# Mutating a nanobody at the strand and helix of an anti-sigma factor antagonist

The surface this nanobody covers has two parts: an N-terminal β-strand with backbone available for hydrogen bonding, and a neighboring helix where small alanines sit among charged side chains. Both belong to our target, an anti-sigma factor antagonist from Actinoplanes.

Target sequence: MIELSAGPAGVTRVSVTGEIDMDSSDELAAALRDAAERAGTRTVVVDFAGVTFCDSSGIRVLDEAYALTARRRIALQLVRVQPQVRRVLEIVGMTALLTHA

Starting nanobody: EVQLLESGGGLVQAGDSLRLSCAASGRTLSRYRVGWFRQAPGKEREFVAAIRWDSNVFYYADSVKGRFTISRDNAKNTVYLQMNSLKPEDTAIYYCAAVPVDGYSIYFTPEDADYWGQGTQVTVSS

Co-folded model of the target and the binder:
């Protein structure tokens, strides 16, 4: 399940719940593209509190979203990442998305 | 052509709940977001909530997030808006709308909608 909402100051929030795998990664890709392309977005904050598993297809989607947002001068941040998912993201080198701010 | 038929509006008190329905008929909406806009007296029509017809991606205005829930019943071609913890500022005519999905359009503006319902009045008294 993926929810987008527009916040103040150019923030678009994307909340994700469940497992990210081959069956769900396309929905995540569509949501991140929609967030990045919404008029007025300066920052996309992806809330991963409900994400229990993220495989290689999910990692590819995050990598592509990072490239897309960078080209548009939009910040992409993951927040509330569960420890097991955080370890996977750190191992594959996606630490830029794992800010504490 | 698509017809959108709203129902469920009414007069309630602050703190109450209402459920709006939007039944769609006609062609498939597989490349649309279907959802709700509202217009309060003296204000411009504003986005409330929408759902992609073909996936589990949901969109909410910040002012309603956490209080309103949009959902879809594909078997009935119907979109629902569950409105909880209603406030007087939620008073408006609520319009169902179908907005095309593309990679470059503005997603939350009334000008992009291809189809509109007639609207249903929601009045929240204090």
């Amino acid at each position: 399940m993926i929810e987008l909402s527009a916040g103040p100051a150019g923030v678009t929030r994307v909340s994700v719940t469940g497992e990210i795998d081959m069956d769900s990664s396309d929905e995540l890709a569509a949501a991140l593209r929609d967030a990045a392309e919404r008029a007025g977005t300066r920052t996309v904050v992806v809330d991963f509190a409900g994400v229990t598993f993220c495989d290689s297809s999910g990692i590819r989607v995050l990598d592509e979203a990072y490239a897309l947002t960078a080209r548009r001068r939009i910040a992409l941040q993951l927040v509330r990442v569960q420890p097991q998912v955080r370890r996977v993201l750190e191992i594959v080198g996606m630490t830029a998305l794992l800010t504490h701010a | 052509e698509v017809q959108l038929l709203e129902s469920g509006g009414g007069l309630v008190q602050a703190g109450d709940s209402l459920r709006l329905s939007c039944a769609a008929s006609g062609r498939t909406l597989s490349r649309y977001r279907v959802g709700w806009f509202r217009q309060a007296p003296g204000k411009e029509r504003e986005f409330v909530a929408a759902i992609r017809w073909d996936s589990n991606v949901f969109y909410y205005a910040d002012s309603v997030k956490g209080r309103f829930t949009i959902s879809r019943d594909n078997a009935k071609n119907t979109v629902y808006l569950q409105m909880n913890s209603l406030k007087p500022e939620d008073t408006a005519i609520y319009y169902c709308a179908a907005v095309p999905v593309d990679g470059y359009s503005i997603y939350f503006t009334p000008e992009d909608a291809d189809y509109w319902g007639q609207g249903t009045q929601v009045t929240v008294s204090s």

All structures and binding effects here are computed from predicted complexes, not measured. Residues are numbered sequentially along each chain, without an antibody numbering scheme.

In the starting model, the binder's CDR2 loop and adjoining framework run along the target strand, with binder N56, F58 and Y60 making backbone hydrogen bonds to target I2 and L4. On the helix, target D34 forms salt bridges with binder R33 and R52 and a hydrogen bond with binder Y59. CDR3 rests against target E37 and R38.

A script chooses the mutations. Each trial is made from, and compared with, the working design, meaning the best one so far.

## Trial 1: R33Y

Predicted affinity decreases with R33Y in CDR1. The binder's arginine forms a salt bridge with target D34, which a neutral tyrosine cannot reproduce. Losing that charge pair may be why the variant has no reliable placement on the target. The starting sequence remains the working design.

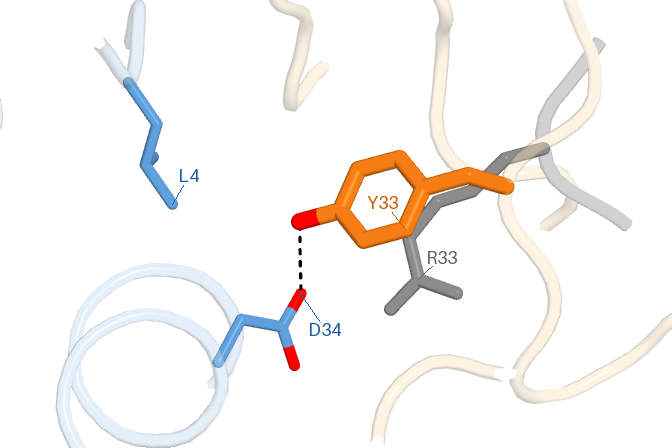
R33Y beside target L4 and D34, with the old side chain in gray, the new one in orange and target residues in blue. In every panel, a dashed line is a polar contact in that particular model; some don't hold up in repeat predictions, and the text doesn't count them.

## Trial 2: F58K

F58K, in CDR2, is expected to hurt and is dropped. The phenylalanine lies against target M1 and E3 while its backbone pairs with I2 and L4. Lysine might seem a natural partner for E3, but the modelled complex becomes too uncertain to assign it any contacts.

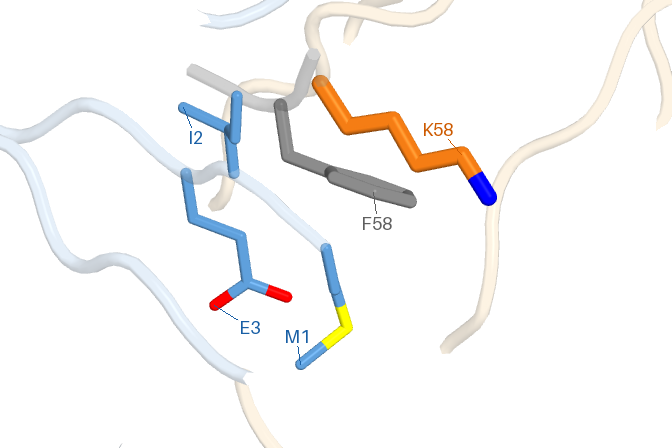
F58K with target M1, I2 and E3.

## Trial 3: S55G

The calculation disfavors S55G, so serine stays. This CDR2 residue rests against E27 on the target helix, and the glycine variant finds no dependable binding position. Removing the side chain could both cost that contact and loosen the loop.

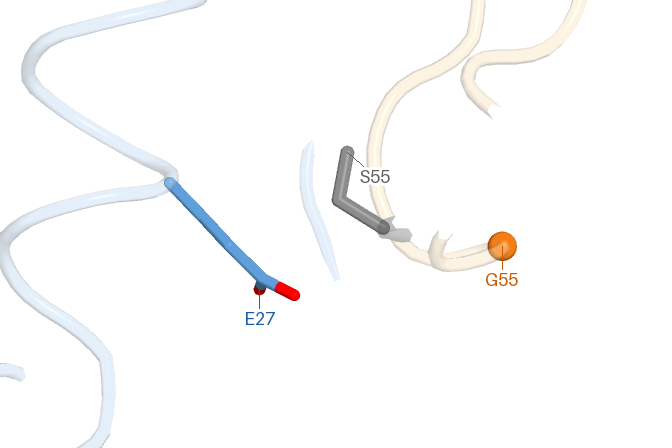
S55G near target E27, with the variant laid onto the earlier design's pose.

## Trial 4: Y59R

With Y59R in CDR2, predicted affinity decreases. The tyrosine spans both parts of the site, touching target L4 on the strand and hydrogen bonding to D34 on the helix. Arginine could in principle pair with D34, yet no convincing complex emerges, and the mutation is discarded.

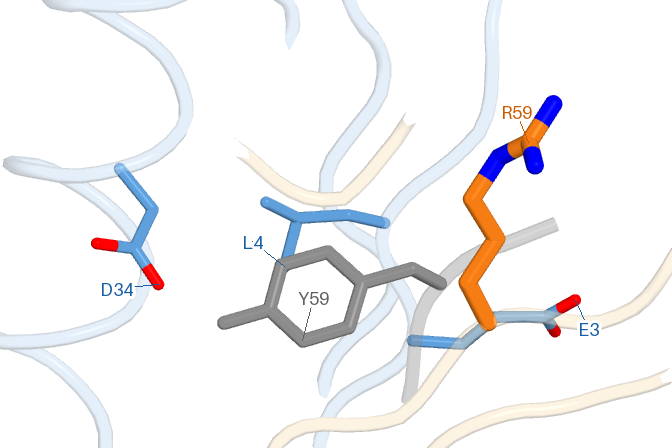
Y59R with target E3, L4 and D34.

## Trial 5: Y59D

Y59D is also disfavored by the calculation, leaving the working design unchanged. The binding geometry is unresolved, but aspartate would offer target L4 little nonpolar surface and bring a negative charge near D34. Since neither charge helps, the tyrosine's shape and hydrogen bond may be what matters.

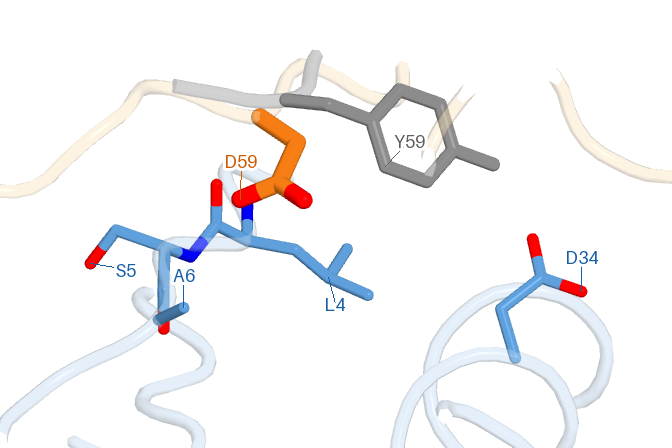
Y59D laid onto the earlier design's pose, with target L4, S5, A6 and D34.

## Trial 6: F58W

Enlarging the CDR2 ring with F58W is expected to hurt. The phenylalanine's contacts with target M1 and E3 give way to an uncertain interface, so being aromatic is apparently not enough here. The working design keeps F58.

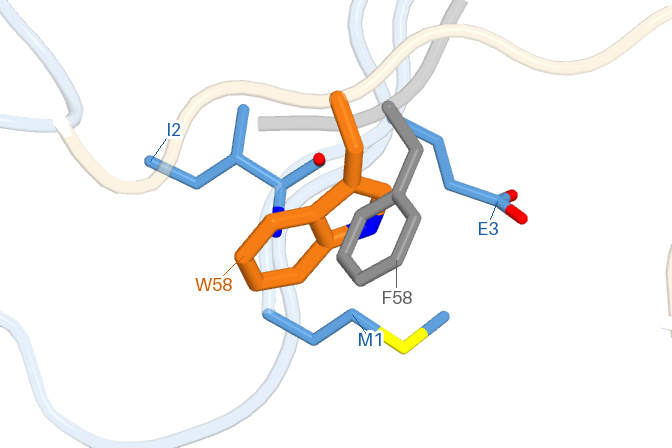
F58W beside target M1, I2 and E3.

## Trial 7: I106P/Y107M

Predicted affinity increases with the CDR3 pair I106P/Y107M, and both mutations enter the working design. Neither isoleucine nor proline at 106 holds a steady target contact. At 107, the tyrosine's contact with target E37 and R38 is exchanged for a methionine that only grazes L4 and D34.

These direct contacts hardly explain the gain. Proline may restrict the loop to a useful shape, and a potentially repulsive approach between binder R52 and target R33 disappears. Neither mutation can be credited alone.

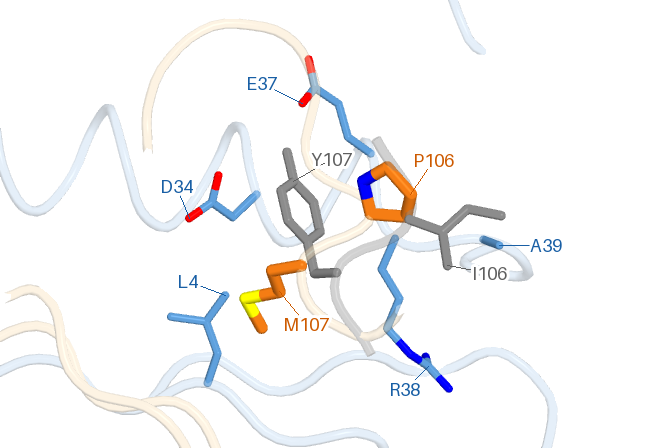
I106P/Y107M with target L4, D34, E37, R38 and A39.

## Trial 8: S55E/F58V

The CDR2 pair S55E/F58V is strongly disfavored and is set aside. The variant cannot be placed with confidence. Glutamate at 55 could repel target E27, which the serine touches, while valine at 58 would cover less of target M1 and E3. Either change, or both, could be responsible.

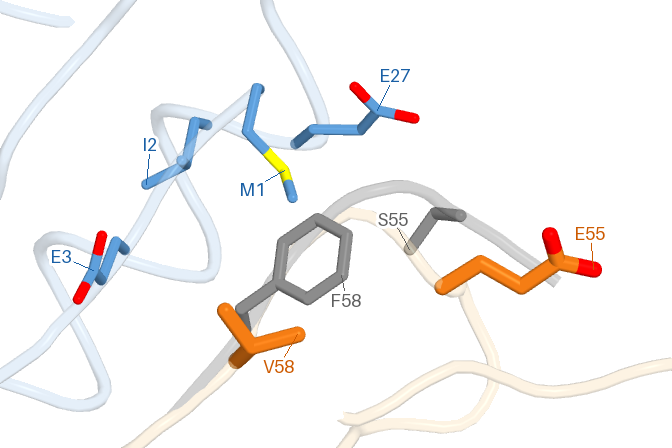
S55E/F58V with target M1, I2, E3 and E27.

## Trial 9: Y59F/S105R

Predicted affinity decreases sharply with Y59F/S105R, so neither is kept. Phenylalanine lacks the hydroxyl with which binder Y59 bonds to target D34. In CDR3, a serine that skims target D34, E37 and R38 becomes a bulky arginine, which R38 might repel. With two changes and no trustworthy complex, the costs cannot be separated.

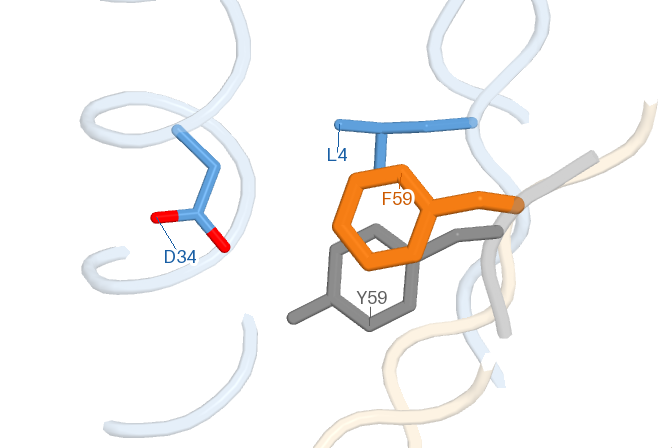
Y59F beside target L4 and D34.

## Trial 10: F108L

F108L in CDR3 is expected to hurt, and phenylalanine stays. Its ring lies against target R38, whereas the leucine variant has no well-defined binding position. A flat aromatic face often suits arginine, and a branched leucine may be a poor substitute.

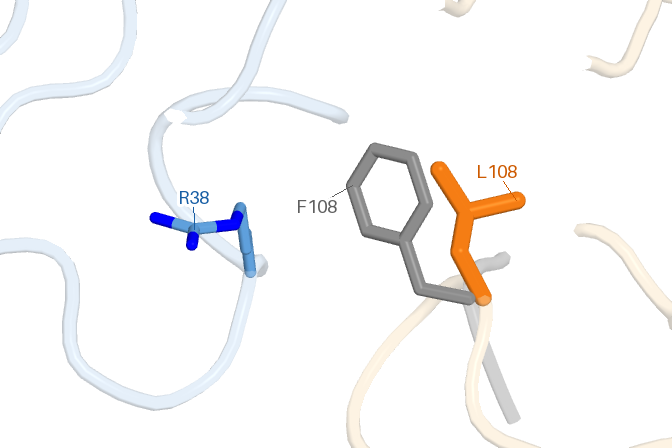
F108L next to target R38.

## Trial 11: Y59V

The calculation strongly disfavors Y59V, which is rejected. Valine generally suits β-strands, but it has no hydroxyl and is probably too short to link target L4 and D34 as tyrosine does. The model gives no reliable picture of its contacts.

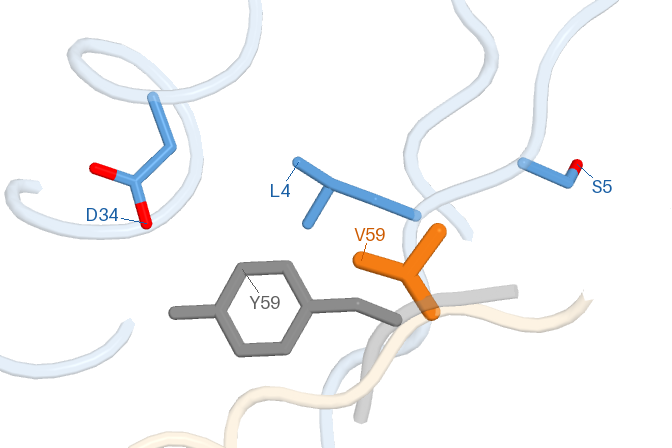
Y59V with target L4, S5 and D34.

## Trial 12: F58R

Predicted affinity is about unchanged by F58R, so the working design retains phenylalanine. Arginine preserves the backbone hydrogen bonds to target I2 and L4, although the contacts with M1 and E3 go, as does the backbone bond from binder N56 to target I2.

The ring therefore seems dispensable in this design. The contacts do not explain why arginine is tolerated when lysine is not, though the two are tested with different CDR3 sequences.

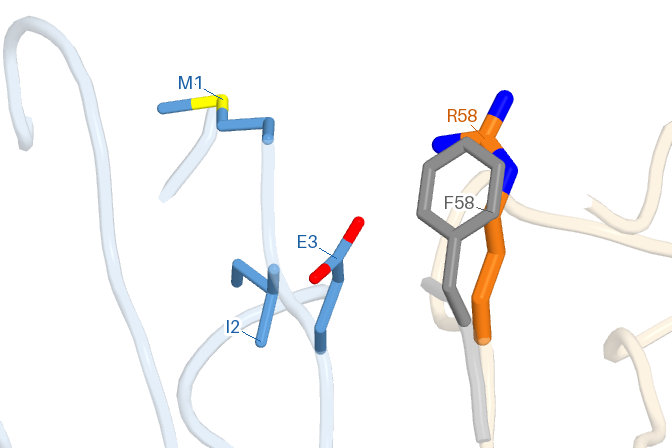
F58R with target M1, I2 and E3.

## Trial 13: S55G/Y59I

S55G/Y59I is expected to hurt badly and is not carried forward. It removes both the serine side chain touching target E27 and the tyrosine linking L4 to D34, leaving no credible binding arrangement. S55G is already disfavored alone in the starting design, so isoleucine cannot be assigned all the blame.

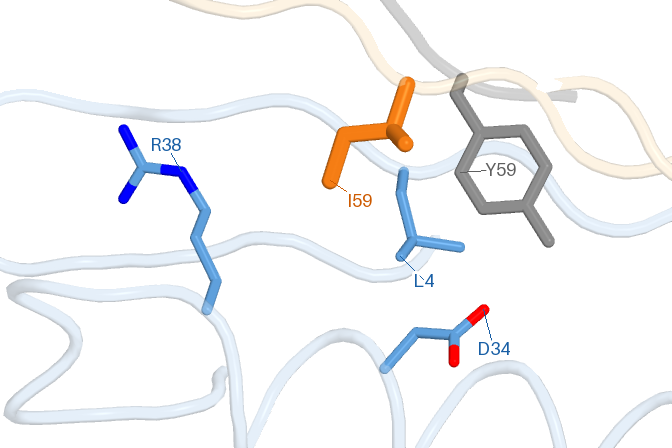
Y59I with target L4, D34 and R38.

## Trial 14: R52G/S105E

A large decrease in predicted affinity follows R52G/S105E, and both are dropped. In the working design, R52 in CDR2 only brushes target A30 and D34, and S105 is similarly loose against D34, E37 and R38. Such light contacts do not explain the loss, and the variant's own are uncertain. One possibility is that removing a positive charge while adding a negative one suits the helix's acidic residues poorly.

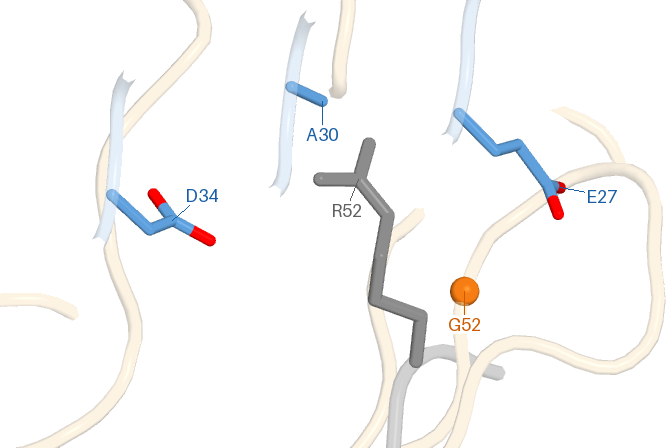
R52G with target E27, A30 and D34.

## Trial 15: V57I

V57I in CDR2 is favored by the calculation and joins the working design. Just before the change, valine rests against target E27; isoleucine keeps that contact and also reaches A30 and A31. Alanines leave shallow nonpolar space on a helix face, and one extra carbon plausibly fills it better.

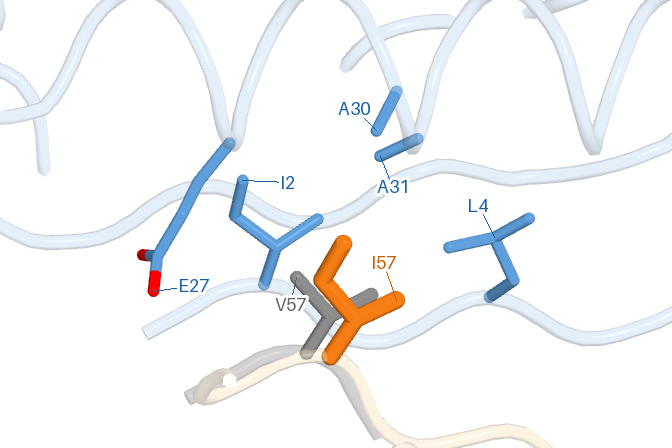
V57I with target I2, L4, E27, A30 and A31.

## Trial 16: F58Y/M107L

F58Y/M107L is roughly neutral in the calculation and is not adopted. Tyrosine at 58 keeps the backbone pairing and the contact with target M1, but loses that with E3. At 107, a methionine glancing off target R38 becomes a leucine seated against D34. The mutations may each matter little, or their effects may cancel.

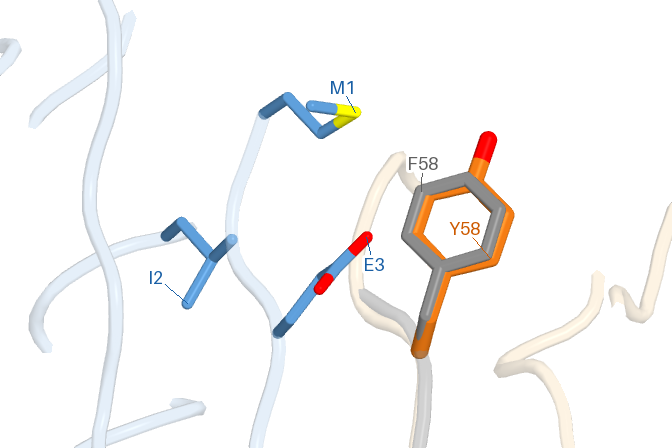
F58Y beside target M1, I2 and E3.

## Trial 17: S105D

Predicted affinity increases with S105D in CDR3, and the working design takes it up. The serine has no steady target contact at this stage. Aspartate settles against target R38 and A39, just past the helix, and accepts a hydrogen bond from the A39 backbone. Its charge may also suit R38, though no salt bridge with it is modelled.

Elsewhere, binder P106 now meets target R38, binder M107 meets target S5, and framework K65 gains a salt bridge to target E3. The benefit may thus be spread across the interface.

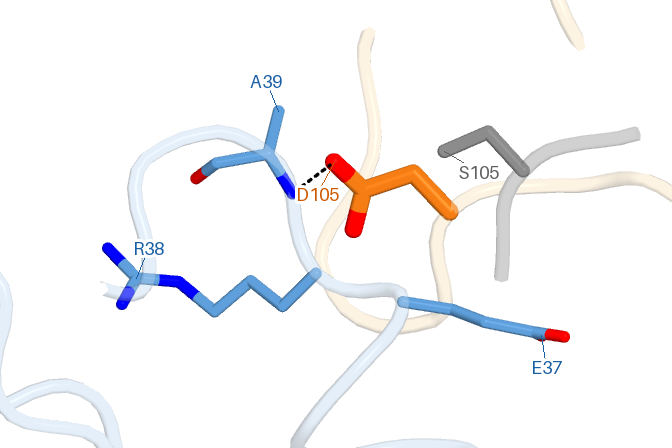
S105D with target E37, R38 and A39.

## Trial 18: N56Y/Y59L

The CDR2 pair N56Y/Y59L is strongly disfavored, and the working design stands. Binder N56 makes backbone-mediated hydrogen bonds with target I2 and E27, which a bulky tyrosine might disturb. Leucine at 59 cannot supply the hydrogen bond to target D34. The complex is too uncertain to confirm either explanation.

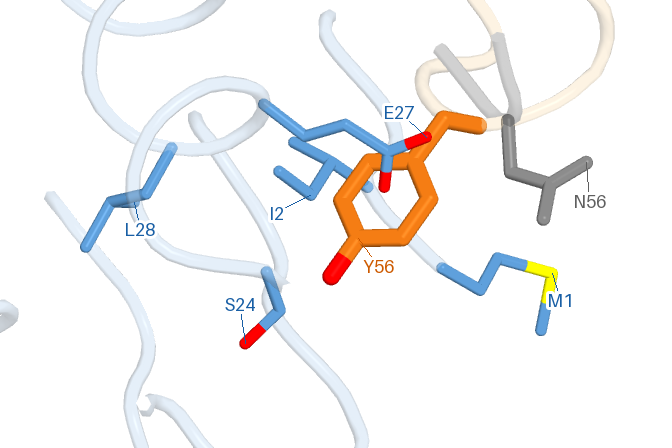
N56Y laid onto the earlier design's pose, with target M1, I2, S24, E27 and L28.

## The resulting design: V57I/S105D/I106P/Y107M

The best design overall combines the mutations from trials 7, 15 and 17. Its predicted affinity is far higher than that of the start, with moderate confidence in the modelled interface.

Final nanobody: EVQLLESGGGLVQAGDSLRLSCAASGRTLSRYRVGWFRQAPGKEREFVAAIRWDSNIFYYADSVKGRFTISRDNAKNTVYLQMNSLKPEDTAIYYCAAVPVDGYDPMFTPEDADYWGQGTQVTVSS

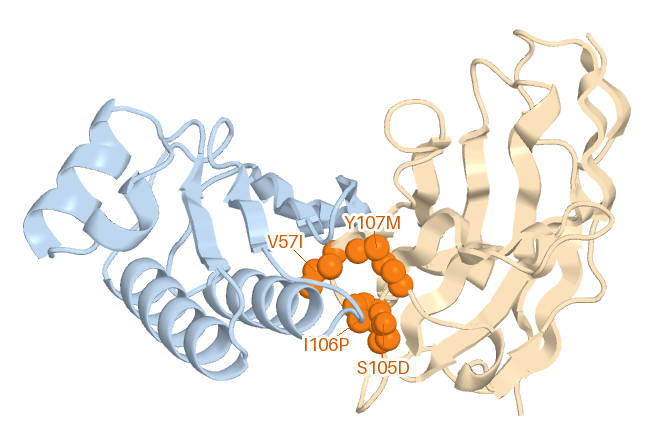
The whole final complex, with the target in pale blue, the binder in pale orange and side chains that differ from the start as orange spheres.

## What this target wants from a binder

Along the strand, the predictions favor backbone pairing from binder positions 56, 58 and 60 to target I2 and L4, flanked by a salt bridge from binder K65 to target E3. Phenylalanine suits 58. Arginine is tolerated there, as is tyrosine alongside M107L, while lysine and tryptophan are disfavored in the starting design.

On the helix, they favor surrounding target D34 with binder R33, R52 and Y59. Tyrosine at 59 has the most consistent support, since every variant replacing it, alone or in a pair, is expected to hurt. Serine at 55 suits target E27, and isoleucine at 57 covers the neighboring alanines.

In CDR3, the predictions favor aspartate at 105 for the backbone of target A39, proline and methionine together at 106 and 107, and phenylalanine at 108 against target R38. They argue against glycine at 55, giving up the charge at binder 33, or trading the rings at 59 and 108 for smaller aliphatic side chains.